The target is a glutaredoxin, a member of a family of small proteins that exchange thiols and disulfides; the chain used here may be one domain of it. The binder is a nanobody, a single antibody domain that reaches its target mainly through three loops, CDR1, CDR2 and CDR3. Residues are numbered sequentially along each chain, not by an antibody scheme.

Target sequence: MKATHVKGKDRGHIFLFALSTCGWCRKTKRLLQNLGVAYEYIDVDLLKGKEKTEAEKEMRRWSPRTSFPTLVINDEKSVVGFDEARIREAIGI

Starting binder sequence: QVQLVESGGGLVQAEGSLRLSCLVSGDAFSRYSIGWYRQAPGKQREFVARITFFDMTAYADSVRGRFTISKDNSKKTLYLQMGSLQPEDTAVYYCRLDSSKDYWGQGTQVTVSS

The two are predicted to dock like this:
């Protein structure tokens, strides 16, 4: 299963669970791009079969209701939903 | 505490292949995502590849299709299989555990001659 890496300044491991059709997910991607930070994402709705099931299972560890977007920082913290202030705080900006 | 030890670097001709290893001590290997970064002389350290603790992989565009990241949980070892190597791949390669404490190895030199 492959994630997309977006080039930018290294502020730790920033990973986004997204949907390709989700407006809040697009706002989160735009915020991360505007901040200039490196991050990775998957569009869970574009996964199929076992890969989608595994991604959803992992996502539930961070977002029990599987809400999109869900941002995971350093495999230790998460921000569920779009919240610019909480995202900046979690990244340390 | 966590220690990361890279190995497998060396001198190789262009178009050649090399496999790097990173041995992770302690119980942190399966808890965190782990990846490879590299730094060429006079340049900033850049991302190469990552594998998450749930086996999702990501690659920098410059290495996609040429490099393969993998891990062996039983040996607590991260691998980077590098193929189709070019002189611009010359760098010190570091492994990194992705946590808030930011653990790095000391690096292994890879030199690709033309």
């Amino acid at each position: 299963m492959k994630a997309t890496h977006v080039k930018g300044k290294d502020r730790g491991h920033i990973f986004l669970f997204a949907l390709s059709t989700c407006g809040w997910c697009r706002k989160t991607k735009r915020l991360l791009q505007n901040l200039g930070v490196a991050y990775e994402y998957i569009d869970v709705d574009l996964l199929k079969g076992k890969e989608k099931t595994e991604a959803e299972k992992e996502m539930r560890r961070w977002s029990p209701r599987t809400s999109f977007p869900t941002l995971v920082i350093n495999d230790e913290k998460s921000v569920v939903g779009f919240d610019e202030a909480r995202i900046r705080e979690a990244i340390g900006i | 505490q966590v220690q990361l030890v890279e190995s497998g670097g060396g001198l190789v001709q262009a178009e050649g292949s090399l496999r790097l290893s990173c041995l992770v001590s302690g119980d942190a290997f399966s808890r965190y995502s782990i990846g490879w970064y590299r730094q060429a002389p006079g340049k900033q350290r850049e991302f190469v590849a990552r594998i998450t603790f749930f086996d999702m992989t990501a690659y920098a565009d410059s290495v996609r299709g040429r490099f393969t990241i993998s891990k062996d949980n039983s040996k607590k070892t991260l691998y980077l299989q590098m193929g189709s190597l070019q002189p611009e791949d010359t760098a010190v390669y570091y492994c990194r555990l992705d946590s808030s404490k930011d653990y790095w190895g000391q690096g292994t030199q890879v030199t690709v001659s033309s």

The site on the target mixes greasy and charged surface. Met1, Ala3, Phe15, Phe17 and Ile42 offer nonpolar contact, while Asp10, Glu40, Glu58, Asp75 and Glu76 make much of the rest acidic. His5, His13 and Arg61 lie among them. In the starting design, CDR2 covers the greasy part: Phe53, Phe54 and Met56 pack there, and Thr57 pairs backbone to backbone with Met1 and Ala3. Arg50 in CDR2 and Arg96 in CDR3 form salt bridges with target Glu40 and Asp10. Tyr32 and Ser33 in CDR1 bond to Glu76 and Asp75.

Nothing here is measured: the structures are modelled, and each effect is inferred by comparing the interface scores that a structure prediction model gives. Each step modifies the best design so far, and its substitutions are kept only if the predicted result improves.

The first step is p.Met56Asn/p.Ala58Val/p.Asp98Leu. Met56 packs on target Met1, Ala3, Phe15 and Ile42; Ala58 sits on Ala3 and Glu40; Asp98, in CDR3, lies against His13.

Applied to the best design so far, the trio is predicted to disfavor binding, and it is dropped. Asn56 hydrogen-bonds to the backbone of Ala3, but Thr57 loses its backbone pairing with Met1 and Ala3. Val58 adds contact with His5, and Leu98 stays on His13. A likely contributor is the polar Asn56, which suits a greasy patch less well than methionine.

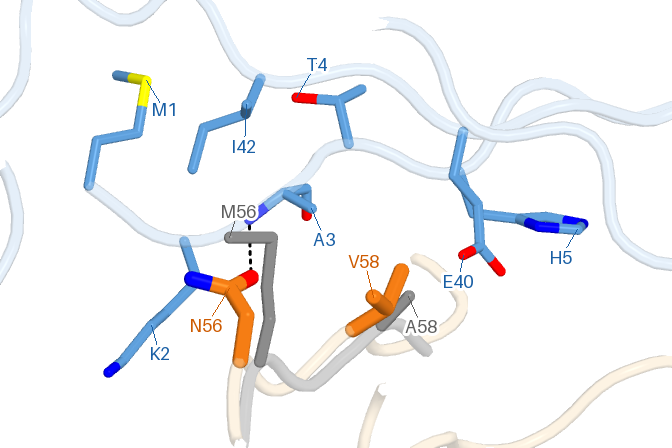
Close-up of p.Met56Asn and p.Ala58Val near target residues Met1, Ala3, Glu40 and Ile42, with the old side chains gray, the new ones orange and the target's residues blue. Here and below, any dashes link polar atoms that lie close in one sampled model; some don't hold up in repeat predictions, and the text doesn't count them.

Next comes p.Asp55Glu/p.Met56Ile/p.Ser99Asp. Asp55 only grazes target Met1, Met56 holds the greasy patch just described, and Ser99 in CDR3 lightly touches Asn74 and Glu76.

Predicted binding strength for this variant seems far lower than for the best design so far, which stays unchanged. The model finds no placement it can trust, so there are no new contacts to read. One possible reason is that Asp99 brings a negative charge close to Glu76, though the three substitutions cannot be separated here.

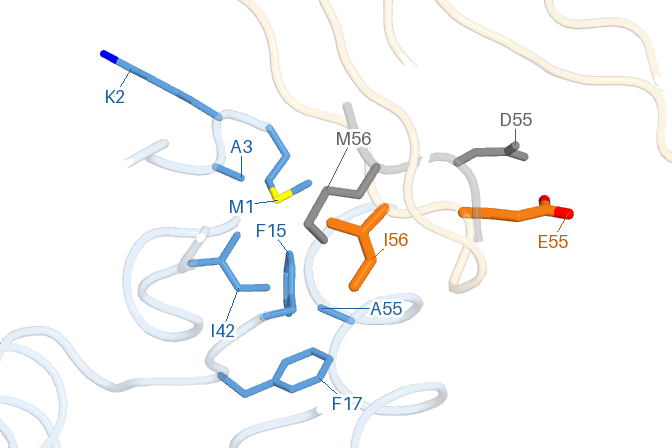
Close-up of p.Met56Ile and p.Asp55Glu near target residues Met1, Ala3, Phe15, Phe17 and Ile42.

The following step is p.Ser33Gln/p.Tyr59Asn/p.Arg96Asn. Ser33 hydrogen-bonds to target Asp75 through both backbone and side chain, Tyr59 brushes His5, and Arg96 forms the salt bridge with Asp10.

Evaluated in the model, this set hurts binding badly, and none of it is carried forward. Again the binder has no reliable predicted position. Asparagine is uncharged and cannot replace arginine's salt bridge with Asp10, which may be part of the cost.

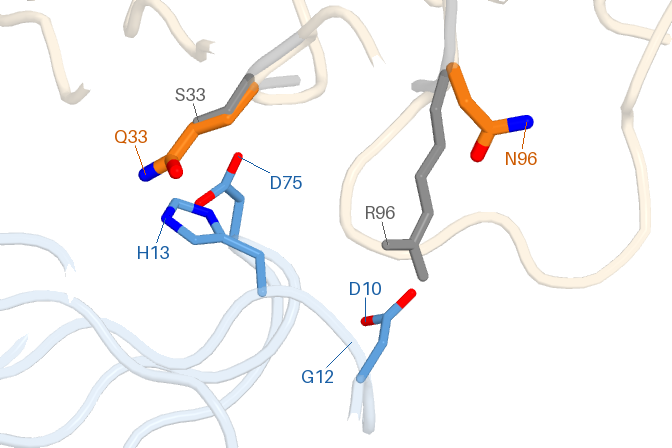
Close-up of p.Ser33Gln and p.Arg96Asn, laid onto the earlier design's pose, near target residues Asp10, Gly12, His13 and Asp75.

Now p.Ser99Asp is tried alone. Ser99 still makes only light contact with target Asn74 and Glu76.

Applied to the best design so far, p.Ser99Asp is predicted to disfavor binding, so serine remains. The binder moves to a different pose, where Asp99 lightly touches Lys50 and Glu54 of the target. Repulsion between the new acid and Glu76 would fit this shift, and because the substitution stands alone, the loss can be assigned to it.

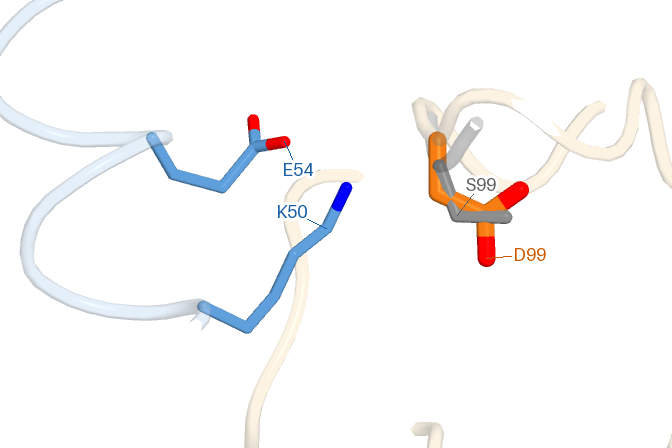
Close-up of p.Ser99Asp, with the old binder laid onto the new pose, near target residues Lys50 and Glu54.

Another single substitution, p.Thr52Phe, falls in CDR2, where Thr52 makes slight contact with target His13.

Predicted binding strength for the p.Thr52Phe variant seems far higher than for the best design so far, and it becomes the new best. Phe52 packs on His13 and Phe15, Phe53 also reaches Phe15, and Ser33 now packs on and hydrogen-bonds to His13. The hydrogen bonds from Tyr32 and Ser100 to Glu76 disappear. The likely gain is a large aromatic surface where threonine offered little.

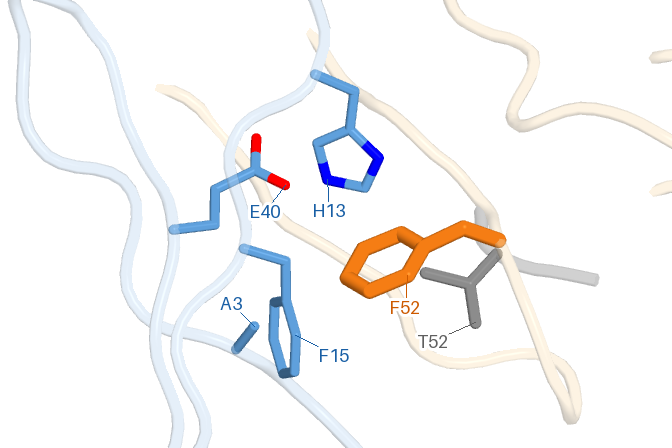
Close-up of p.Thr52Phe near target residues Ala3, His13, Phe15 and Glu40.

With Phe52 in place, the next step is p.Phe53Asp/p.Arg96Tyr/p.Asp98Glu. Phe53 packs on target Phe15, Phe17, Glu58 and Asp75; Arg96 pairs with Asp10; Asp98 rests on His13.

In the computed comparison, the trio hurts binding severely, and the best design so far is retained. The model no longer commits to a binding position. Asp53 would put a negative charge between greasy rings and acids, a plausible problem, although Arg96 is replaced at the same time.

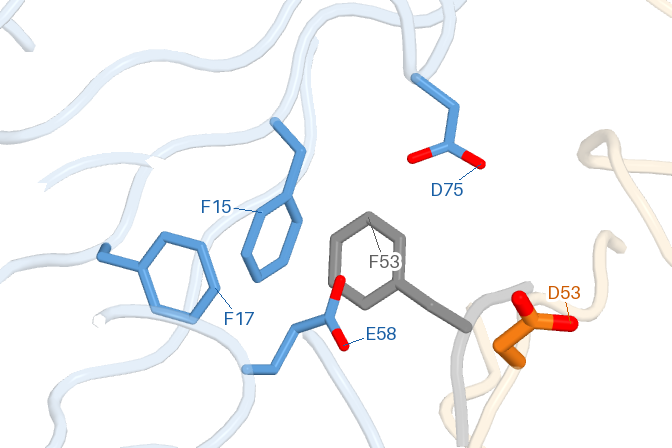
Close-up of p.Phe53Asp, laid onto the earlier design's pose, near target residues Phe15, Phe17, Glu58 and Asp75.

The step p.Ser33Tyr/p.Tyr59Thr returns to CDR1 and the end of CDR2. Ser33 packs on and hydrogen-bonds to target His13, while Tyr59 skims Lys2 and His5.

Applied to the best design so far, the pair is predicted to disfavor binding, and neither substitution is kept. Tyr33 packs on His13 and Asp75 and hydrogen-bonds to Asp75; Thr59 touches only His5, and Phe54 leaves target Ala55. These contacts do not clearly explain the loss, since Tyr33 seems well engaged.

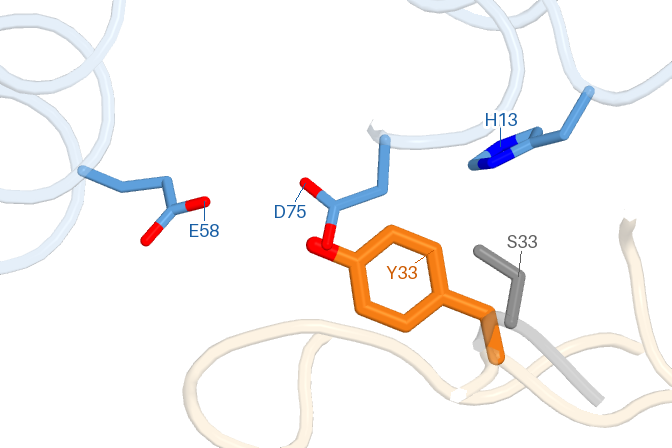
Close-up of p.Ser33Tyr near target residues His13, Glu58 and Asp75.

The next substitution is p.Ala58Arg, on its own. Ala58 packs on target Glu40.

Predicted binding strength for the p.Ala58Arg variant seems far lower than for the best design so far, so alanine stays. No dependable pose emerges. Opposite charges might have suggested a gain beside Glu40, but arginine is much larger than alanine, and the likeliest difficulty is room.

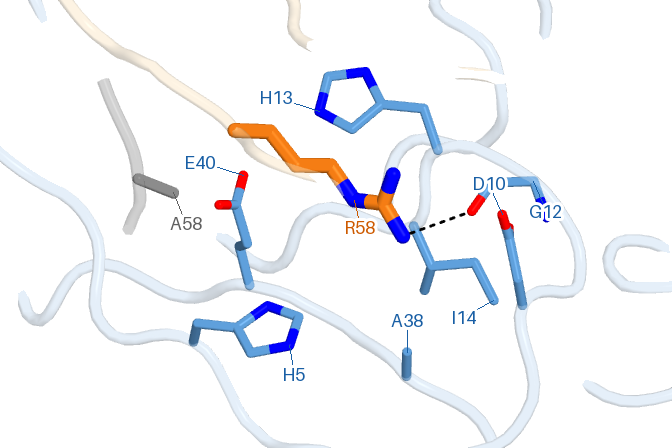
Close-up of p.Ala58Arg near target residues His5, Asp10, His13 and Glu40.

Three positions change in p.Ser33Asn/p.Phe53Trp/p.Thr57Phe. Ser33 engages target His13, Phe53 packs on Phe15, Phe17, Glu58 and Asp75, and Thr57 pairs through its backbone with Met1 and Ala3.

When the model evaluates this set, it hurts binding strongly, and the set is discarded. The predicted complex is too uncertain to interpret. All three new side chains are larger than the old ones, so crowding is a reasonable guess, but no one of them can be singled out.

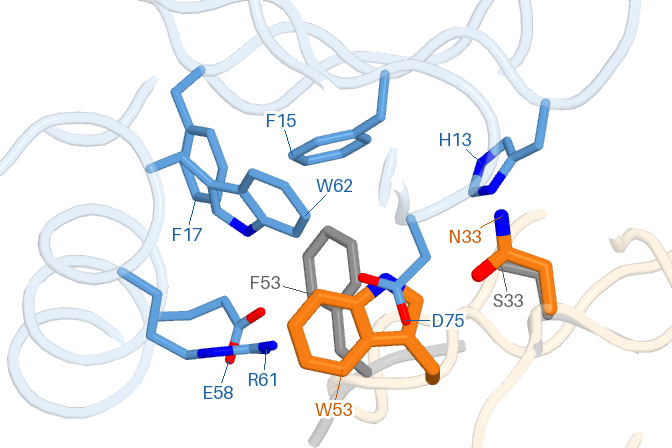
Close-up of p.Phe53Trp and p.Ser33Asn, laid onto the earlier design's pose, near target residues His13, Phe15, Phe17, Glu58 and Trp62.

The step p.Ala28Ile/p.Phe54Ala/p.Asp98Asn follows. Ala28 in CDR1 has no steady contact with the target, Phe54 packs on target Met1, Glu54, Ala55 and Glu58, and Asp98 lies on His13.

Applied to the best design so far, the trio is predicted to favor binding, and all three substitutions are carried forward. Ala54 keeps only Glu58, Asn98 stays on His13, and Ile28 still touches nothing steadily. The backbone of Ser100 gains a hydrogen bond to Glu76, while Met56 leaves Ala3. The contacts do not account for the gain, given how much surface Phe54 gives up.

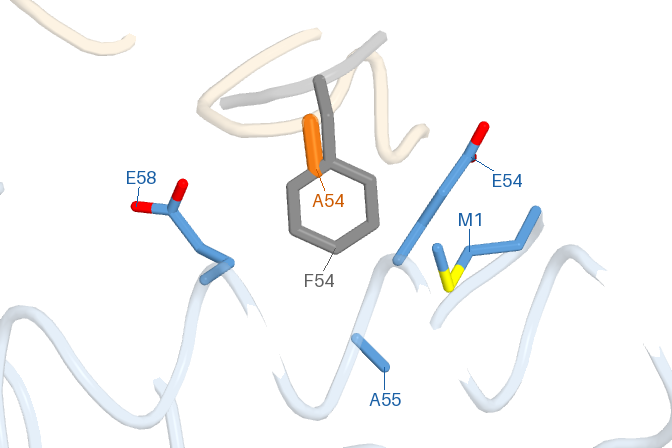
Close-up of p.Phe54Ala near target residues Met1, Glu54, Ala55 and Glu58.

Next is p.Phe52Gly/p.Asp55Trp/p.Asn98Leu. Phe52 packs on target His13 and Phe15, Asp55 grazes Met1, and Asn98 packs on His13.

Predicted binding strength for this variant seems lower than for the best design so far, which is left as it was. Gly52 has no steady contact, Trp55 still only grazes Met1, and Leu98 remains on His13. Tyr32 and Ser33 gain hydrogen bonds to Glu76 and Asp75. The loss of the aromatic ring at position 52 probably matters, since glycine has no side chain to take its place.

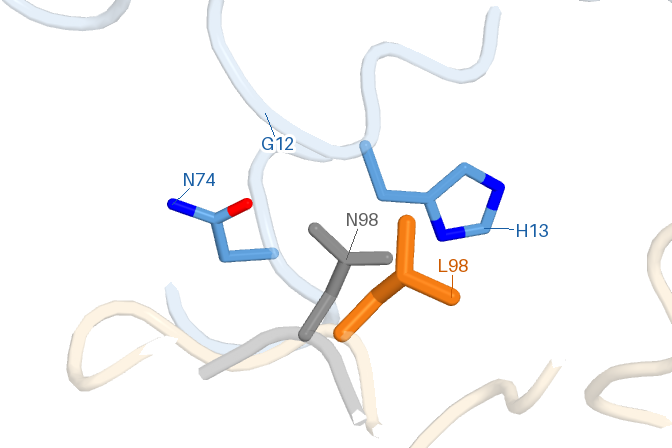
Close-up of p.Asn98Leu near target residues Gly12, His13 and Asn74.

The pair p.Ile34Val/p.Asp102Ile involves two residues, in CDR1 and CDR3, that have no steady contact with the target.

Tested computationally, the pair helps binding, and both substitutions join the best design so far. Ile102 now lightly touches target Asp10 and Gly12. Asn98 packs on Gly12, and its side chain hydrogen-bonds to the backbone of His13. Tyr32 regains its bond to Glu76, while the bonds from Ser33 to His13 and from Ser100 to Glu76 are lost. Removing a negative charge near Asp10 may help, but the two substitutions are not separated.

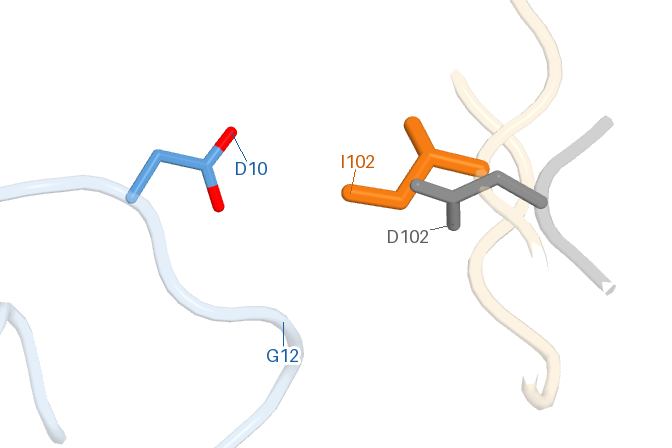
Close-up of p.Asp102Ile near target residues Asp10 and Gly12.

The step p.Phe53Glu/p.Asn98Asp alters two well-engaged residues. Phe53 now packs on target Phe15, Phe17, Glu58, Trp62, Val72 and Asp75. Asn98 packs on Gly12 and hydrogen-bonds to the His13 backbone and to Asn74.

Applied to the best design so far, the pair is predicted to disfavor binding strongly, and it is not kept. Glu53 forms a salt bridge with Arg61 but sits near the like-charged Glu58, and Asp98 keeps only its packing on His13. One salt bridge probably does not repay the lost aromatic packing, though the change at 98 may contribute.

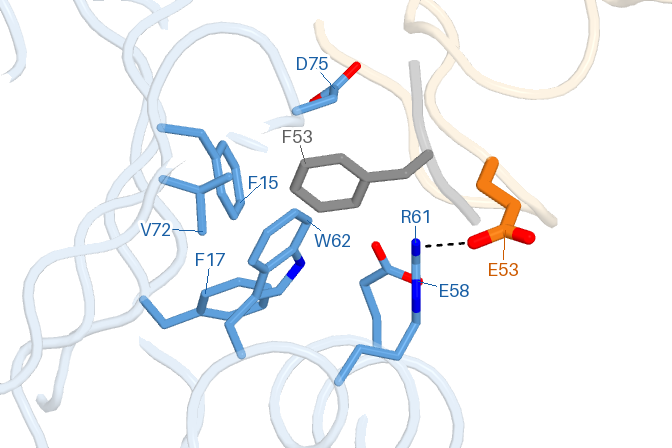
Close-up of p.Phe53Glu near target residues Phe15, Phe17, Glu58, Arg61 and Trp62.

In p.Tyr32Ser/p.Thr57Trp/p.Ser100Lys, Tyr32 packs on and hydrogen-bonds to target Glu76, Thr57 pairs through its backbone with Met1 and Ala3, and Ser100 lightly touches Asn74 and Glu76.

Predicted binding strength for this variant seems lower than for the best design so far, and the earlier residues remain. Trp57 keeps the backbone pairing and packs on Met1 and Lys2, and Lys100 packs on Glu76, but Ser32 only brushes Asp75. Asn98 also loses Gly12 and its bond to the His13 backbone, which may be part of the cost.

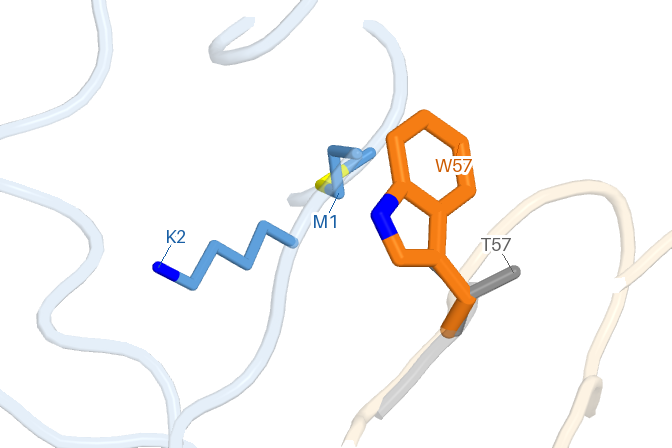
Close-up of p.Thr57Trp near target residues Met1 and Lys2.

The next pair is p.Ala54Leu/p.Arg96Tyr. Ala54 packs on target Glu58, and Arg96 holds its salt bridge with Asp10.

In the model's evaluation, the pair hurts binding greatly, and it is set aside. Leu54 packs on Met1, Glu54 and Glu58, yet Tyr96 finds no steady partner. Tyr37 of the binder hydrogen-bonds to Asp10 instead, and Tyr32 loses Glu76. The missing salt bridge is a likely cause, as tyrosine lacks arginine's positive charge.

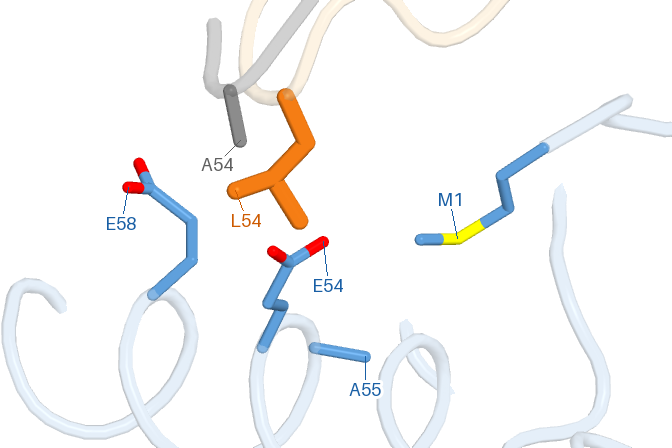
Close-up of p.Ala54Leu near target residues Met1, Glu54, Ala55 and Glu58.

Charge is also at issue in p.Arg31Tyr/p.Arg50His/p.Tyr59Glu. Arg31 grazes target Asp75, Arg50 packs on His13 and Glu40 and forms a salt bridge with Glu40, and Tyr59 lightly touches Lys2 and His5.

Applied to the best design so far, the trio is predicted to disfavor binding, so all three original residues stay. His50 keeps a hydrogen bond to Glu40, Glu59 forms a salt bridge with Lys2, and Tyr31 still only grazes Asp75. Histidine is smaller than arginine and less reliably charged, so the weaker hold on Glu40 may outweigh the new bridge.

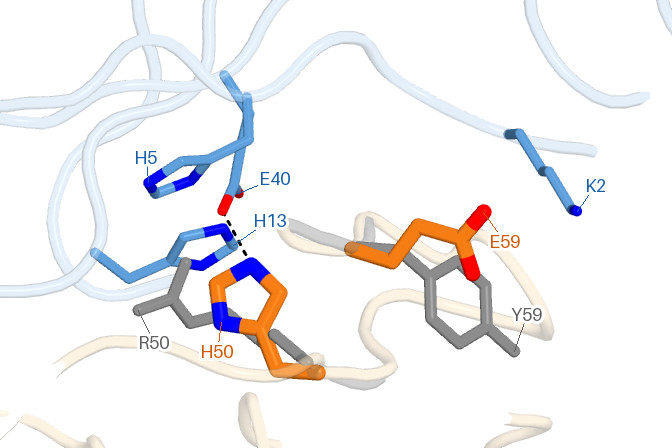
Close-up of p.Arg50His and p.Tyr59Glu near target residues Lys2, His5, His13 and Glu40.

The single substitution p.Phe52Thr restores the starting residue at a position where Phe52 packs on target His13 and Phe15.

Predicted binding strength for the p.Phe52Thr variant seems lower than for the best design so far, and phenylalanine is retained. Thr52 keeps His13 but not Phe15. Ser33 gains hydrogen bonds to His13 and Asp75, which evidently do not compensate in the model. The smaller, nonaromatic side chain is the simplest explanation.

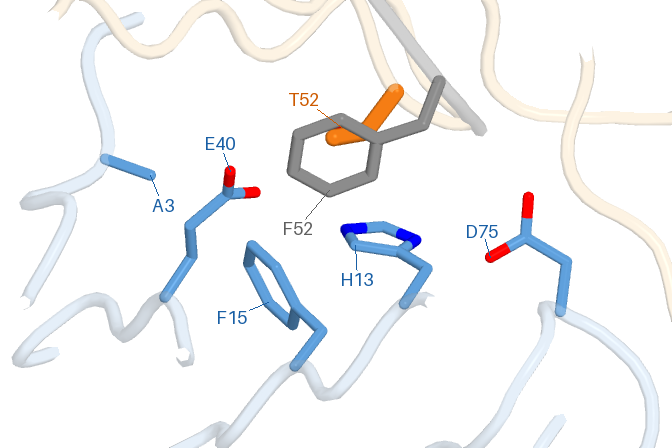
Close-up of p.Phe52Thr near target residues Ala3, His13, Phe15, Glu40 and Asp75.

Finally, p.Tyr32Phe removes only a hydroxyl group. Tyr32 packs on and hydrogen-bonds to target Glu76.

The computed evaluation finds that p.Tyr32Phe neither helps nor hurts binding, and tyrosine is kept. Phe32 only lightly touches Asn74, Asp75 and Glu76. The hydrogen bond to Glu76 therefore seems to contribute little to the predicted strength.

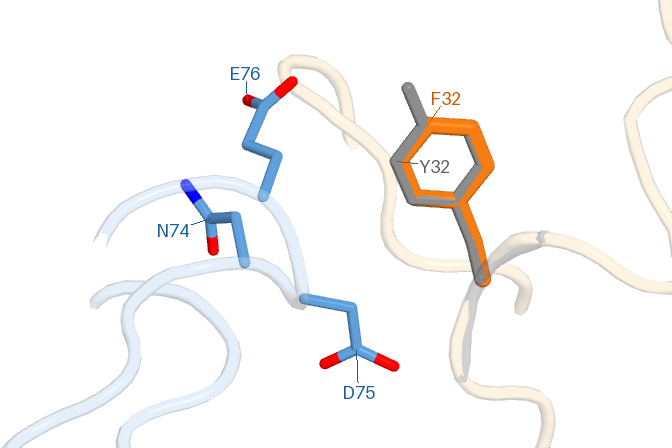
Close-up of p.Tyr32Phe near target residues Asn74, Asp75 and Glu76.

The overall best is thus the design that carries p.Ala28Ile/p.Ile34Val/p.Thr52Phe/p.Phe54Ala/p.Asp98Asn/p.Asp102Ile. It is predicted to bind far better than the starting design, with a confidently modelled interface.

Final binder sequence: QVQLVESGGGLVQAEGSLRLSCLVSGDIFSRYSVGWYRQAPGKQREFVARIFFADMTAYADSVRGRFTISKDNSKKTLYLQMGSLQPEDTAVYYCRLNSSKIYWGQGTQVTVSS

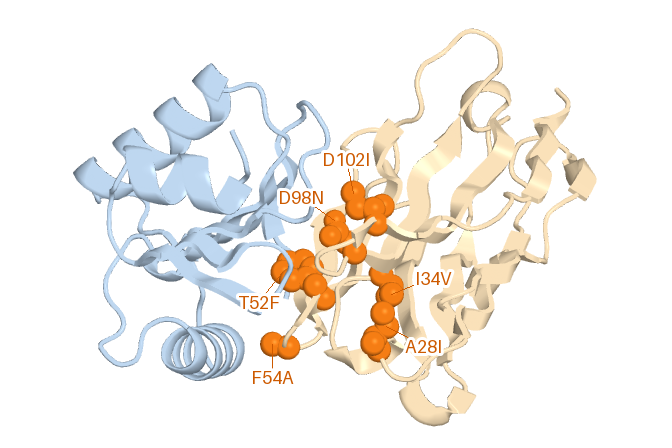
The whole final complex, with the target pale blue, the binder pale orange and the side chains that differ from the start shown as orange spheres.

What this target wants, as far as the predictions show, is an aromatic and greasy CDR2 flanked by positive charge. The clearest lesson is at position 52: phenylalanine, set against His13 and Phe15, is favored over threonine in two different backgrounds. Phenylalanine is also favored at 53, among Phe15, Phe17 and Trp62; aspartate, glutamate and tryptophan all appear in much weaker variants, but always with other changes. Methionine at 56 suits the patch around Met1, Phe15 and Ile42, with the same caution.

Position 58 favors a small residue: arginine alone is strongly disfavored, and valine appears only in a weaker trio. Position 54 tolerates alanine, so more contact there is not clearly better. Arg50 and Arg96 answer Glu40 and Asp10, and every set that replaces either one is predicted to bind less well, though neither was tested alone. Asparagine at 98 can reach Gly12, His13 and Asn74, but its own share of the gain is unproven.

The main thing to avoid is added negative charge facing the target's acids. Aspartate at 99, near Glu76, is disfavored even by itself. Larger residues at 33 appear only in weaker sets, so serine is the safer choice. At 32, an aromatic ring with or without its hydroxyl is predicted to serve equally well.